Design review of a nanobody against an ABC transporter ATP-binding protein

Target, the ABC transporter ATP-binding protein: MTNPPDRPAPAALCVRGLGIRYPRPGRPELRIVDDLDFEVVGGRMHCLAGRSGSGKTSILKAAAGLVRPNAGVVAWSGTAVTQLGDDAVTALRRRHVGYLDQGGVLLSGLTALENVLLPAVPDGETRARGRAARDLLRRLGVGERMRSRPEELSGGERQRVALARALLFDPPLLVVDEPTASLDRENADTVIALLRGLADAGTAVLVSAHDPNLIDAADSRTVMA

Starting nanobody, numbered sequentially along its chain: QVQLQESGGGLVQPGGSLRLSCAASGDTSGIRVTGWYRQAPGHQRELVAVKFQSGFANYTESVKGRFTISRDNARKMVYLQMNSLKPEDTAVYYCNARELEGSGGYVSVVMYWGQGTQVTVSS

Modelled complex:
Amino acid sequence: MTNPPDRPAPAALCVRGLGIRYPRPGRPELRIVDDLDFEVVGGRMHCLAGRSGSGKTSILKAAAGLVRPNAGVVAWSGTAVTQLGDDAVTALRRRHVGYLDQGGVLLSGLTALENVLLPAVPDGETRARGRAARDLLRRLGVGERMRSRPEELSGGERQRVALARALLFDPPLLVVDEPTASLDRENADTVIALLRGLADAGTAVLVSAHDPNLIDAADSRTVMA
Amino acid sequence: QVQLQESGGGLVQPGGSLRLSCAASGDTSGIRVTGWYRQAPGHQRELVAVKFQSGFANYTESVKGRFTISRDNARKMVYLQMNSLKPEDTAVYYCNARELEGSGGYVSVVMYWGQGTQVTVSS
Repeated sequence: MTNPPDRPAPAALCVRGLGIRYPRPGRPELRIVDDLDFEVVGGRMHCLAGRSGSGKTSILKAAAGLVRPNAGVVAWSGTAVTQLGDDAVTALRRRHVGYLDQGGVLLSGLTALENVLLPAVPDGETRARGRAARDLLRRLGVGERMRSRPEELSGGERQRVALARALLFDPPLLVVDEPTASLDRENADTVIALLRGLADAGTAVLVSAHDPNLIDAADSRTVMA
Repeated sequence: QVQLQESGGGLVQPGGSLRLSCAASGDTSGIRVTGWYRQAPGHQRELVAVKFQSGFANYTESVKGRFTISRDNARKMVYLQMNSLKPEDTAVYYCNARELEGSGGYVSVVMYWGQGTQVTVSS
């Protein structure tokens, strides 16, 4: 046997010593978190639980490589993305992380289908990914809306289009910001079941929530003060 | 209508290796994620490894560094190379495929399963 010695396969997301702080002109700095540790492995869902304004979104964006933390390390499958340059993080993020912001933000001026295909643009894969994008929209129940623009979509439809975008490259890590906010109980439970199912099928899911049902569906939690 | 068939299980000594294979047939056009799960006697079925179309894989903690999942899309095959096997790896191993299914405003994750192949690591 000439294989390398046993080395642990790294978690889809590993966060160590995370510090996030924002300066405020004329006021004490806003301290979101100091020395935060957690990880999310495939097949599991981890929840940042807490009230609005507790800093969950800042932590999610750092985990997704969208902002740099003030301290600590964020790693995706063993690659410390906090030690990479911005272009390298952006390139890796497009295939490693699906991000769904609160409210399912889409680029105005682009159709639903064009929004889903955005992650494929930098690598010139829009033509190759067209069938996959359309199939995702159909499977997410918004196939009839693929030529619509964001202002023509309901909030729920925008969220489903944004989810299709997040899933286009079939990423190992899905980061989701308050996916049940502003939904009635039935629709919220449907989203929770979908996230649970993605986790059960091997995706690593990081979610923020104050919805008790979503918090209870997670395998592990970080409780924000 | 996806059908999955596992092969390659058997009896092996601790420290040994096995390679499991999974053949997919039927309508595989919507299948983007494939994986391996296992179930030991008296335990729930647990994730072992999953391969994403992005090229990345996720592994459960207990097999990290010892097991490798791979795909051959042309042959519609998924493999699990298992090295440095331990008695606690003894289980029925199931091939799995994942698909999203939308109906009536609901979307769910549908998983297809093979019939399983036994792996026994015996001291």

The structures and changes in binding described here were all predicted by computation, and none was measured.

1. The first variant made p.Tyr106Leu in the nanobody's CDR3, where tyrosine had hydrogen-bonded to target Glu186 and rested against Thr190. It outperformed the starting design in silico and became the baseline. Leucine only grazed target Thr190, and binder Glu99 stopped packing against target Arg139. These losses did not explain the gain, but suggested that the tyrosine's hydrogen bond was dispensable.

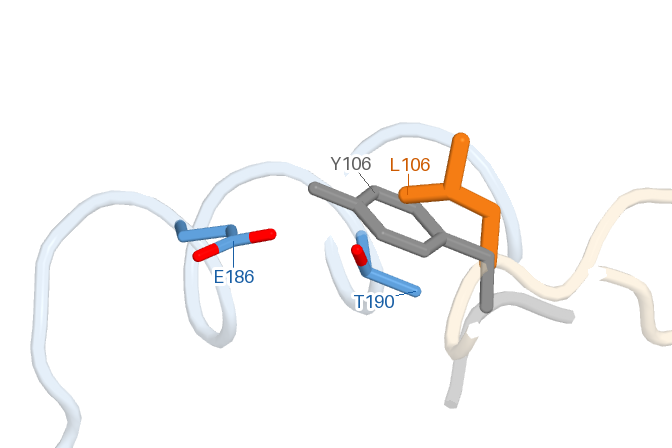
The p.Tyr106Leu change, with the old side chain in gray, the new one in orange, and target Glu186 and Thr190 in blue. In every panel, a dashed line is a polar contact in that particular model; the discussion ignores those that don't recur across predictions.

2. This variant combined p.Val50Trp in CDR2 with p.Arg98Lys in CDR3. The valine had lain against target Gly202, while the arginine had formed a salt bridge with target Asp170 and touched Ala201. Predicted binding was greatly reduced, and the baseline stood. No reliable binding pose emerged. Tryptophan may have crowded the target loop, or lysine may have lacked arginine's reach and hydrogen-bonding geometry, but the two effects could not be separated.

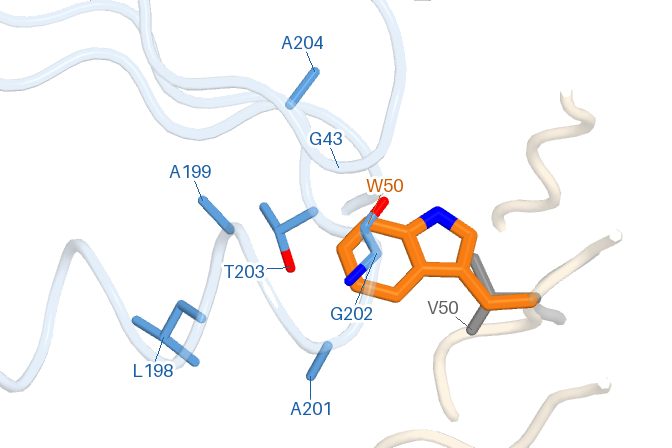
The p.Val50Trp change laid onto the earlier design's pose, near target Ala201, Gly202 and Thr203.

3. In CDR2, p.Ser54Asp was paired with p.Phe56Trp. The serine had touched target Arg95 and hydrogen-bonded to the backbone of Phe169 and Asp170; the phenylalanine had sat among target Leu92, Arg95, His96 and Pro172. The calculation strongly disfavored the pair, and neither change was kept. The nanobody could not be placed with confidence. A new negative charge near target Asp170 and an oversized ring were both plausible causes.

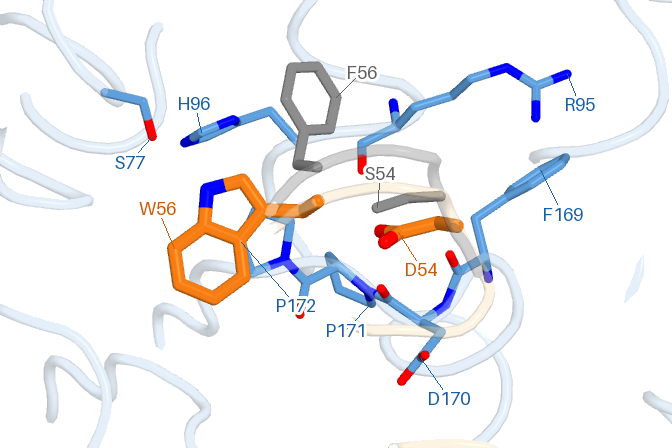
The p.Ser54Asp and p.Phe56Trp changes laid onto the earlier design's pose, near target Arg95, His96, Asp170 and Pro172.

4. The changes here were p.Arg32Ser in CDR1 and p.Gly102Ala in CDR3. The arginine had leaned on target Asp170, and the glycine had brushed target Arg139. Predicted binding was essentially unchanged, so the baseline stayed. Serine hydrogen-bonded to target Asp170, and alanine lightly touched target Arg138, Arg139 and Gly141. Binder Tyr59 and Glu99 gained packing against target Ala9 and Arg139, respectively. Either both changes mattered little or their effects cancelled.

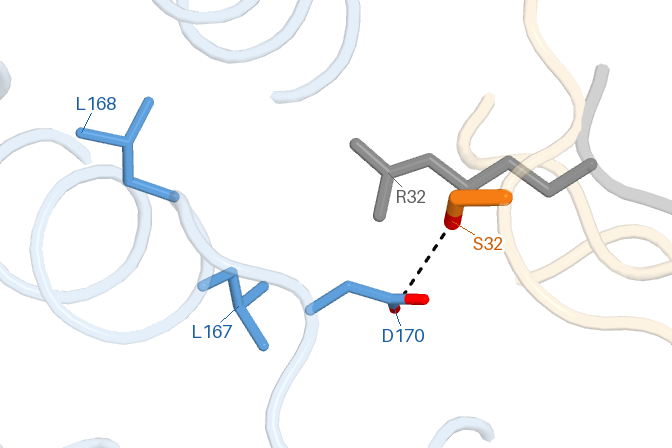
The p.Arg32Ser change beside target Leu167, Leu168 and Asp170.

5. With p.Leu100Val, a CDR3 side chain that had contacted target Leu140 was shortened; its backbone had also hydrogen-bonded to target Arg139. The variant was a poorer predicted binder and was dropped. Valine still reached target Leu140, but the backbone bond was gone. Because valine branches close to the main chain, it may have disturbed the loop shape that supported that bond.

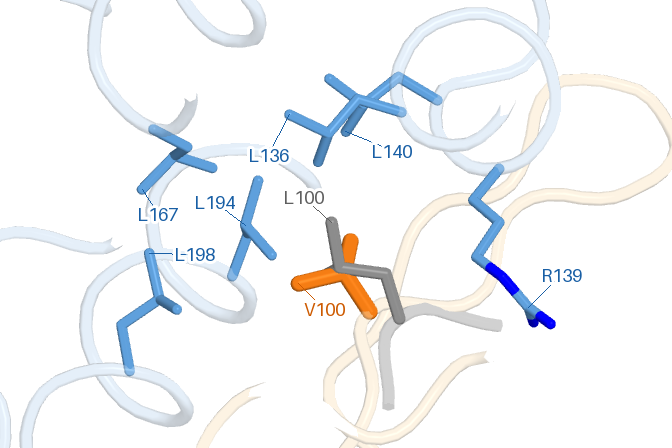
The p.Leu100Val change among target Leu136, Arg139, Leu140 and Leu194.

6. In CDR1, p.Val33Ser replaced a valine that had made no consistent contact with the target. Predicted binding improved, and the change entered the baseline. Serine made slight contact with target Asp170, while binder Leu100 lost its packing against target Leu140. A small polar group may have suited the charged surroundings better, although so faint a contact offered little explanation.

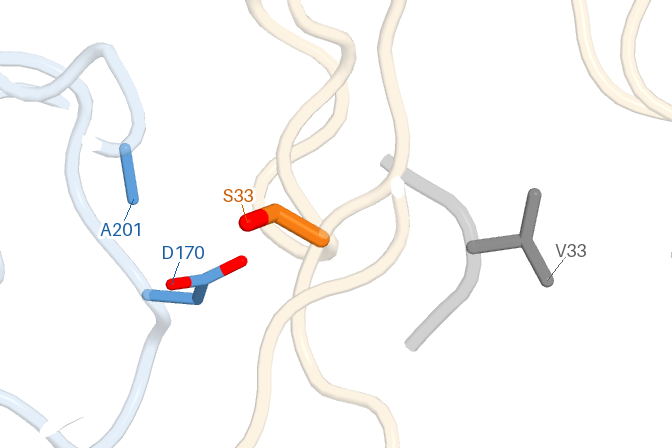
The p.Val33Ser change near target Asp170 and Ala201, with the old binder laid onto the new pose.

7. The p.Val109Leu change lengthened a CDR3 residue that had rested on Gly197 and Leu198 in a target helix. This variant underperformed the baseline in silico and was set aside. Leucine kept target Gly197 but lost Leu198, and binder Lys64 gained contact with target Pro8. The more compact valine probably fitted this stretch of helix better.

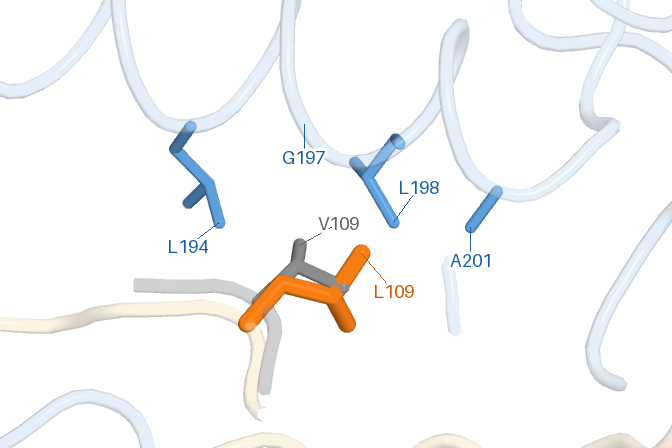
The p.Val109Leu change beside target Leu194, Gly197, Leu198 and Ala201.

8. In CDR2, p.Phe52His replaced a ring that had lain across the target loop residues Asp170, Pro171, Pro172 and Thr203. It was predicted to destabilize the complex severely, and phenylalanine was retained. Histidine lost target Pro171 while keeping the other contacts. Prolines pack well against aromatic faces, so a smaller, more polar ring likely covered this surface less effectively and cost more to remove from water.

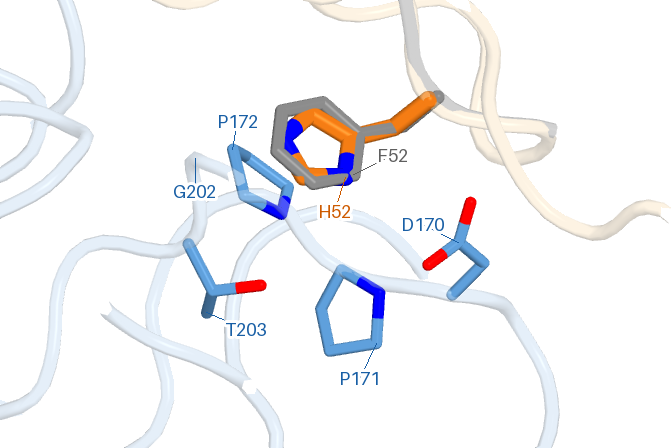
The p.Phe52His change with target Asp170, Pro171, Pro172 and Thr203.

9. The p.Val107Pro change altered a CDR3 residue that had touched the helical target residues Leu140 and Leu194. The calculation favored it, and it was carried forward. Proline kept both contacts and added target Arg160 and Thr190. Binder Leu100 regained target Leu140, although binder Arg32 lost a salt bridge to target Asp170. The ring probably filled the site more fully, and its restricted backbone may have steadied the loop.

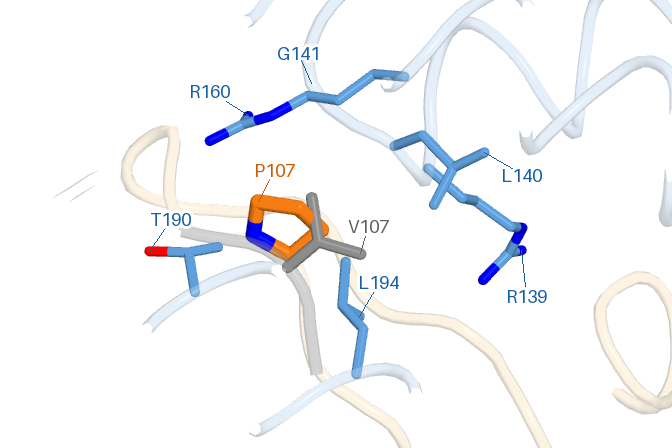
The p.Val107Pro change among target Leu140, Arg160, Thr190 and Leu194.

10. This variant joined p.Phe52Trp to p.Arg98His. The phenylalanine had covered target Asp170, Pro171, Pro172 and Thr203; the arginine had salt-bridged to target Asp170, hydrogen-bonded to Thr203 and touched Leu198 and Ala201. Predicted binding was reduced, and the baseline stood. Tryptophan kept the ring's contacts and added target Gly202, but histidine retained only target Ala201. Binder Gln53 and Ser54 lost backbone hydrogen bonds, and binder Arg32 exchanged contact with target Leu136 for a salt bridge to Asp170. Losing the polar bonds of binder Arg98 was a plausible cause, as was displacement of CDR2 by the larger ring.

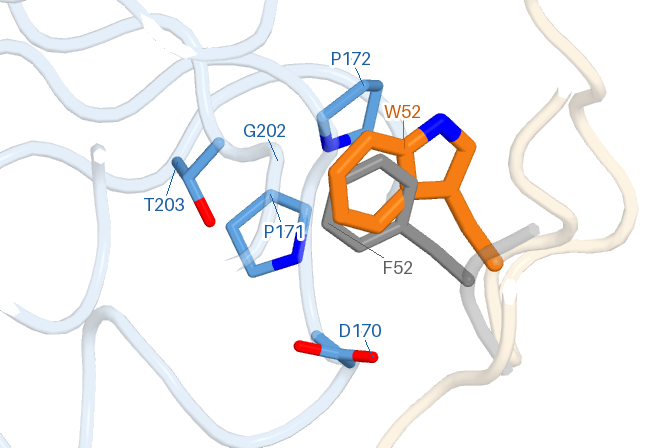
The p.Phe52Trp change with target Asp170, Pro171, Pro172, Gly202 and Thr203.

11. Within CDR3, p.Glu99Trp accompanied p.Met111Lys. The glutamate had packed and formed a salt bridge with target Arg139, and the methionine had contacted target Asp200 and Ala201. The result was a far poorer predicted binder, which was discarded. Tryptophan lay against target Arg139 without the charge pairing, lysine kept only target Ala201, and binder Leu106 settled against target Thr190. The missing salt bridge, a charge in place of nonpolar methionine, or both could have been responsible.

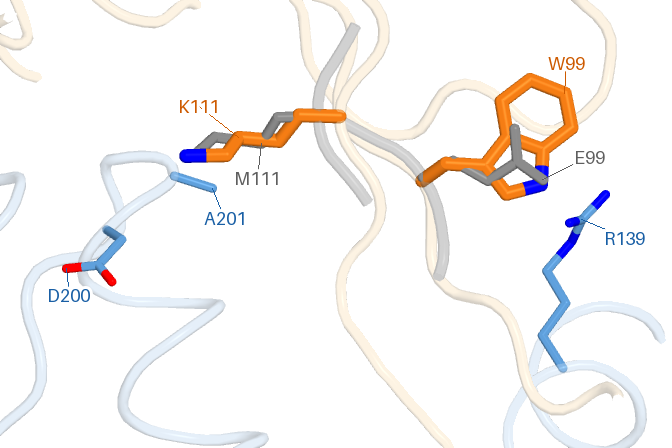
The p.Glu99Trp and p.Met111Lys changes with target Arg139, Asp200 and Ala201.

12. The p.Gly105Ile change added a side chain to a CDR3 residue whose backbone had hydrogen-bonded to target Arg160. It was disfavored by the calculation and not adopted. That bond survived, but isoleucine added no contact of its own. Binder Leu100, Pro107 and Arg32 lost packing against target Leu140, Arg160 and Leu136, respectively, while binder Leu106 gained target Thr190 and binder Arg32 salt-bridged to target Asp170. The loop may have needed glycine's flexibility to seat its neighbors.

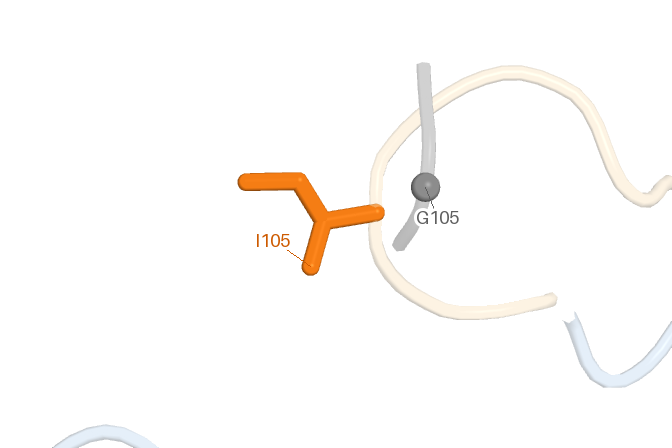
The p.Gly105Ile change, with no target residue close enough to be drawn.

13. In CDR2, p.Gln53Ser shortened a residue that had rested against target Asp170 and bonded to it through the binder's backbone. The variant performed on a par with the baseline in silico, and glutamine stayed. Serine preserved both interactions and added a hydrogen bond to the same aspartate. That bond may simply have replaced one to water, for little net benefit.

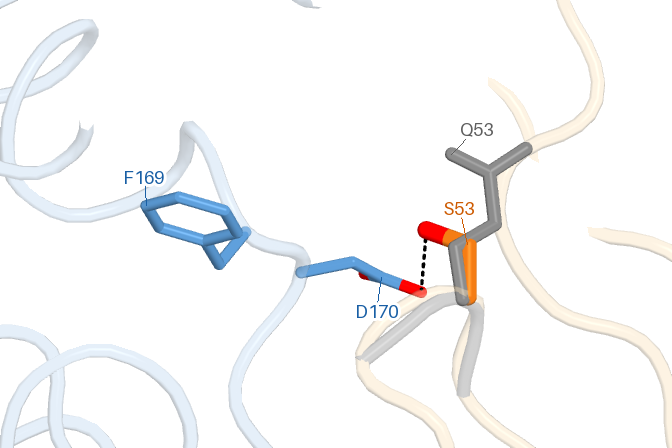
The p.Gln53Ser change beside target Phe169 and Asp170.

14. This CDR3 variant combined p.Gly102Ala with p.Leu106Ile. The glycine had only skimmed target Arg138 and Arg139, and the leucine target Thr190. Together the changes were predicted to stabilize the complex, and both joined the baseline. Alanine now packed against target Arg139, while isoleucine remained at the edge of target Thr190. The added methyl group may have helped, but it was never tested alone and had brought no net gain in variant 4, so the credit belonged to the pair.

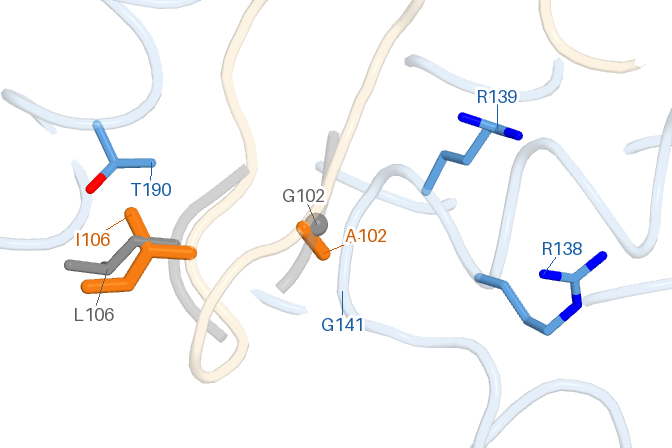
The p.Gly102Ala and p.Leu106Ile changes with target Arg138, Arg139, Gly141 and Thr190.

15. The p.Phe52Ile change put a branched aliphatic side chain where the CDR2 ring had met target Asp170, Pro171, Pro172 and Thr203. It underperformed in silico and was not kept. Isoleucine touched only target Pro172 and Gly202, and the nanobody shifted. Binder Ser29 and Ser33 found hydrogen bonds to target Arg139 and Ala201, respectively, while binder Arg32 lost target Leu136, Leu167 and Asp170. Hydrophobicity alone apparently could not replace a flat ring here.

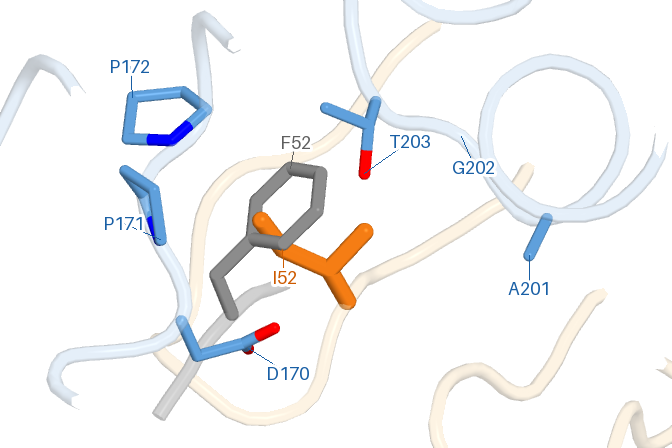
The p.Phe52Ile change near target Asp170, Pro171, Pro172 and Gly202.

16. In CDR1, p.Arg32Asn replaced an arginine that had touched target Leu136 and Asp170 and hydrogen-bonded to the backbone of Leu167. The calculation showed no clear preference, leaving the baseline in place. Asparagine kept only target Asp170, and binder Met111 gained contact with target Asp200. Together with variant 4, this suggested that the arginine's contacts contributed little overall.

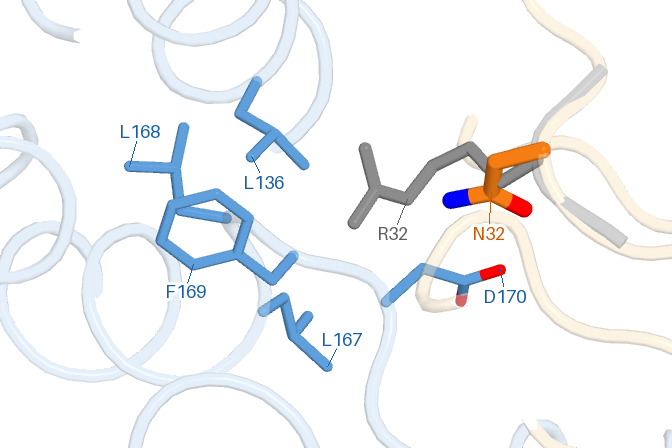
The p.Arg32Asn change beside target Leu136, Leu167 and Asp170.

17. Here p.Phe52Trp was paired with p.Arg98Gln. The phenylalanine had spanned target Asp170, Pro171, Pro172 and Thr203, and the arginine had engaged target Asp170, Ala201 and Thr203. Predicted binding was reduced, and neither change was retained. Tryptophan gained target Gly202 but lost Asp170 and Pro171. Glutamine touched target Ala201 and bonded to its backbone, without the salt bridge. Binder Gln53 lost its backbone bond, and binder Arg32 lost target Leu136 and Leu167. As in variant 10, disruption around target Asp170 was a likely cause that could not be assigned to either change alone.

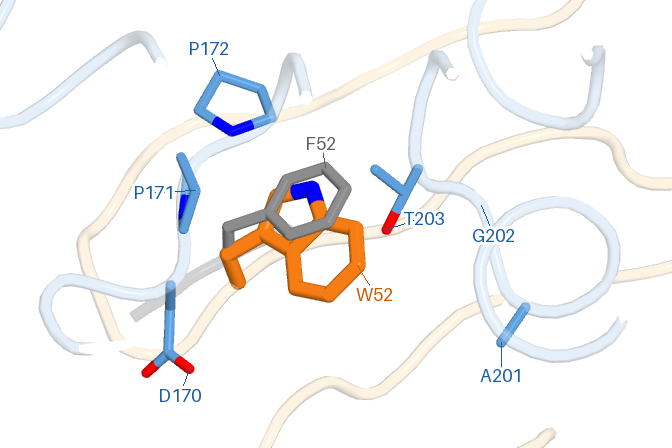
The p.Phe52Trp change near target Asp170, Pro172, Ala201, Gly202 and Thr203.

The best design overall was variant 14, which differed from the start by p.Val33Ser, p.Gly102Ala, p.Tyr106Ile and p.Val107Pro. It was a far better predicted binder than the starting nanobody, and its interface was modelled with confidence.

Final sequence: QVQLQESGGGLVQPGGSLRLSCAASGDTSGIRSTGWYRQAPGHQRELVAVKFQSGFANYTESVKGRFTISRDNARKMVYLQMNSLKPEDTAVYYCNARELEASGGIPSVVMYWGQGTQVTVSS

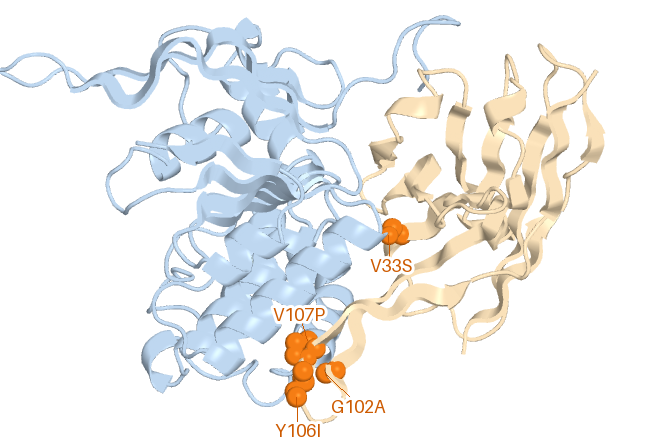
The whole final complex, with the target in pale blue, the binder in pale orange, and side chains that differ from the start as orange spheres.

The predictions favored a binder that held the target loops around Asp170 to Pro172 and Gly202 with CDR2, and laid CDR3 across the neighboring helices. On the loop side, the clearest preference was for phenylalanine at binder position 52, where both histidine and isoleucine fell short. Binder Val50, Ser54, Phe56 and Met111, along with the salt bridges from binder Arg98 to target Asp170 and binder Glu99 to target Arg139, also appeared worth preserving, although that evidence came only from paired changes.

On the helical side, the calculation favored nonpolar binder residues of particular shapes: leucine at 100, proline at 107 and valine at 109, with glycine at 105. It preferred leucine to tyrosine at 106, and then isoleucine there together with alanine at 102. In CDR1, it preferred serine to valine at 33. Binder positions 32 and 53 tolerated smaller polar residues without benefit.

The predictions argued against variants that put tryptophan into the CDR2 contact surface, gave up either CDR3 salt bridge, or lost backbone hydrogen bonds to the target. An extra side-chain hydrogen bond did not by itself improve predicted binding, and a close fit between the loops and the target seemed to matter more.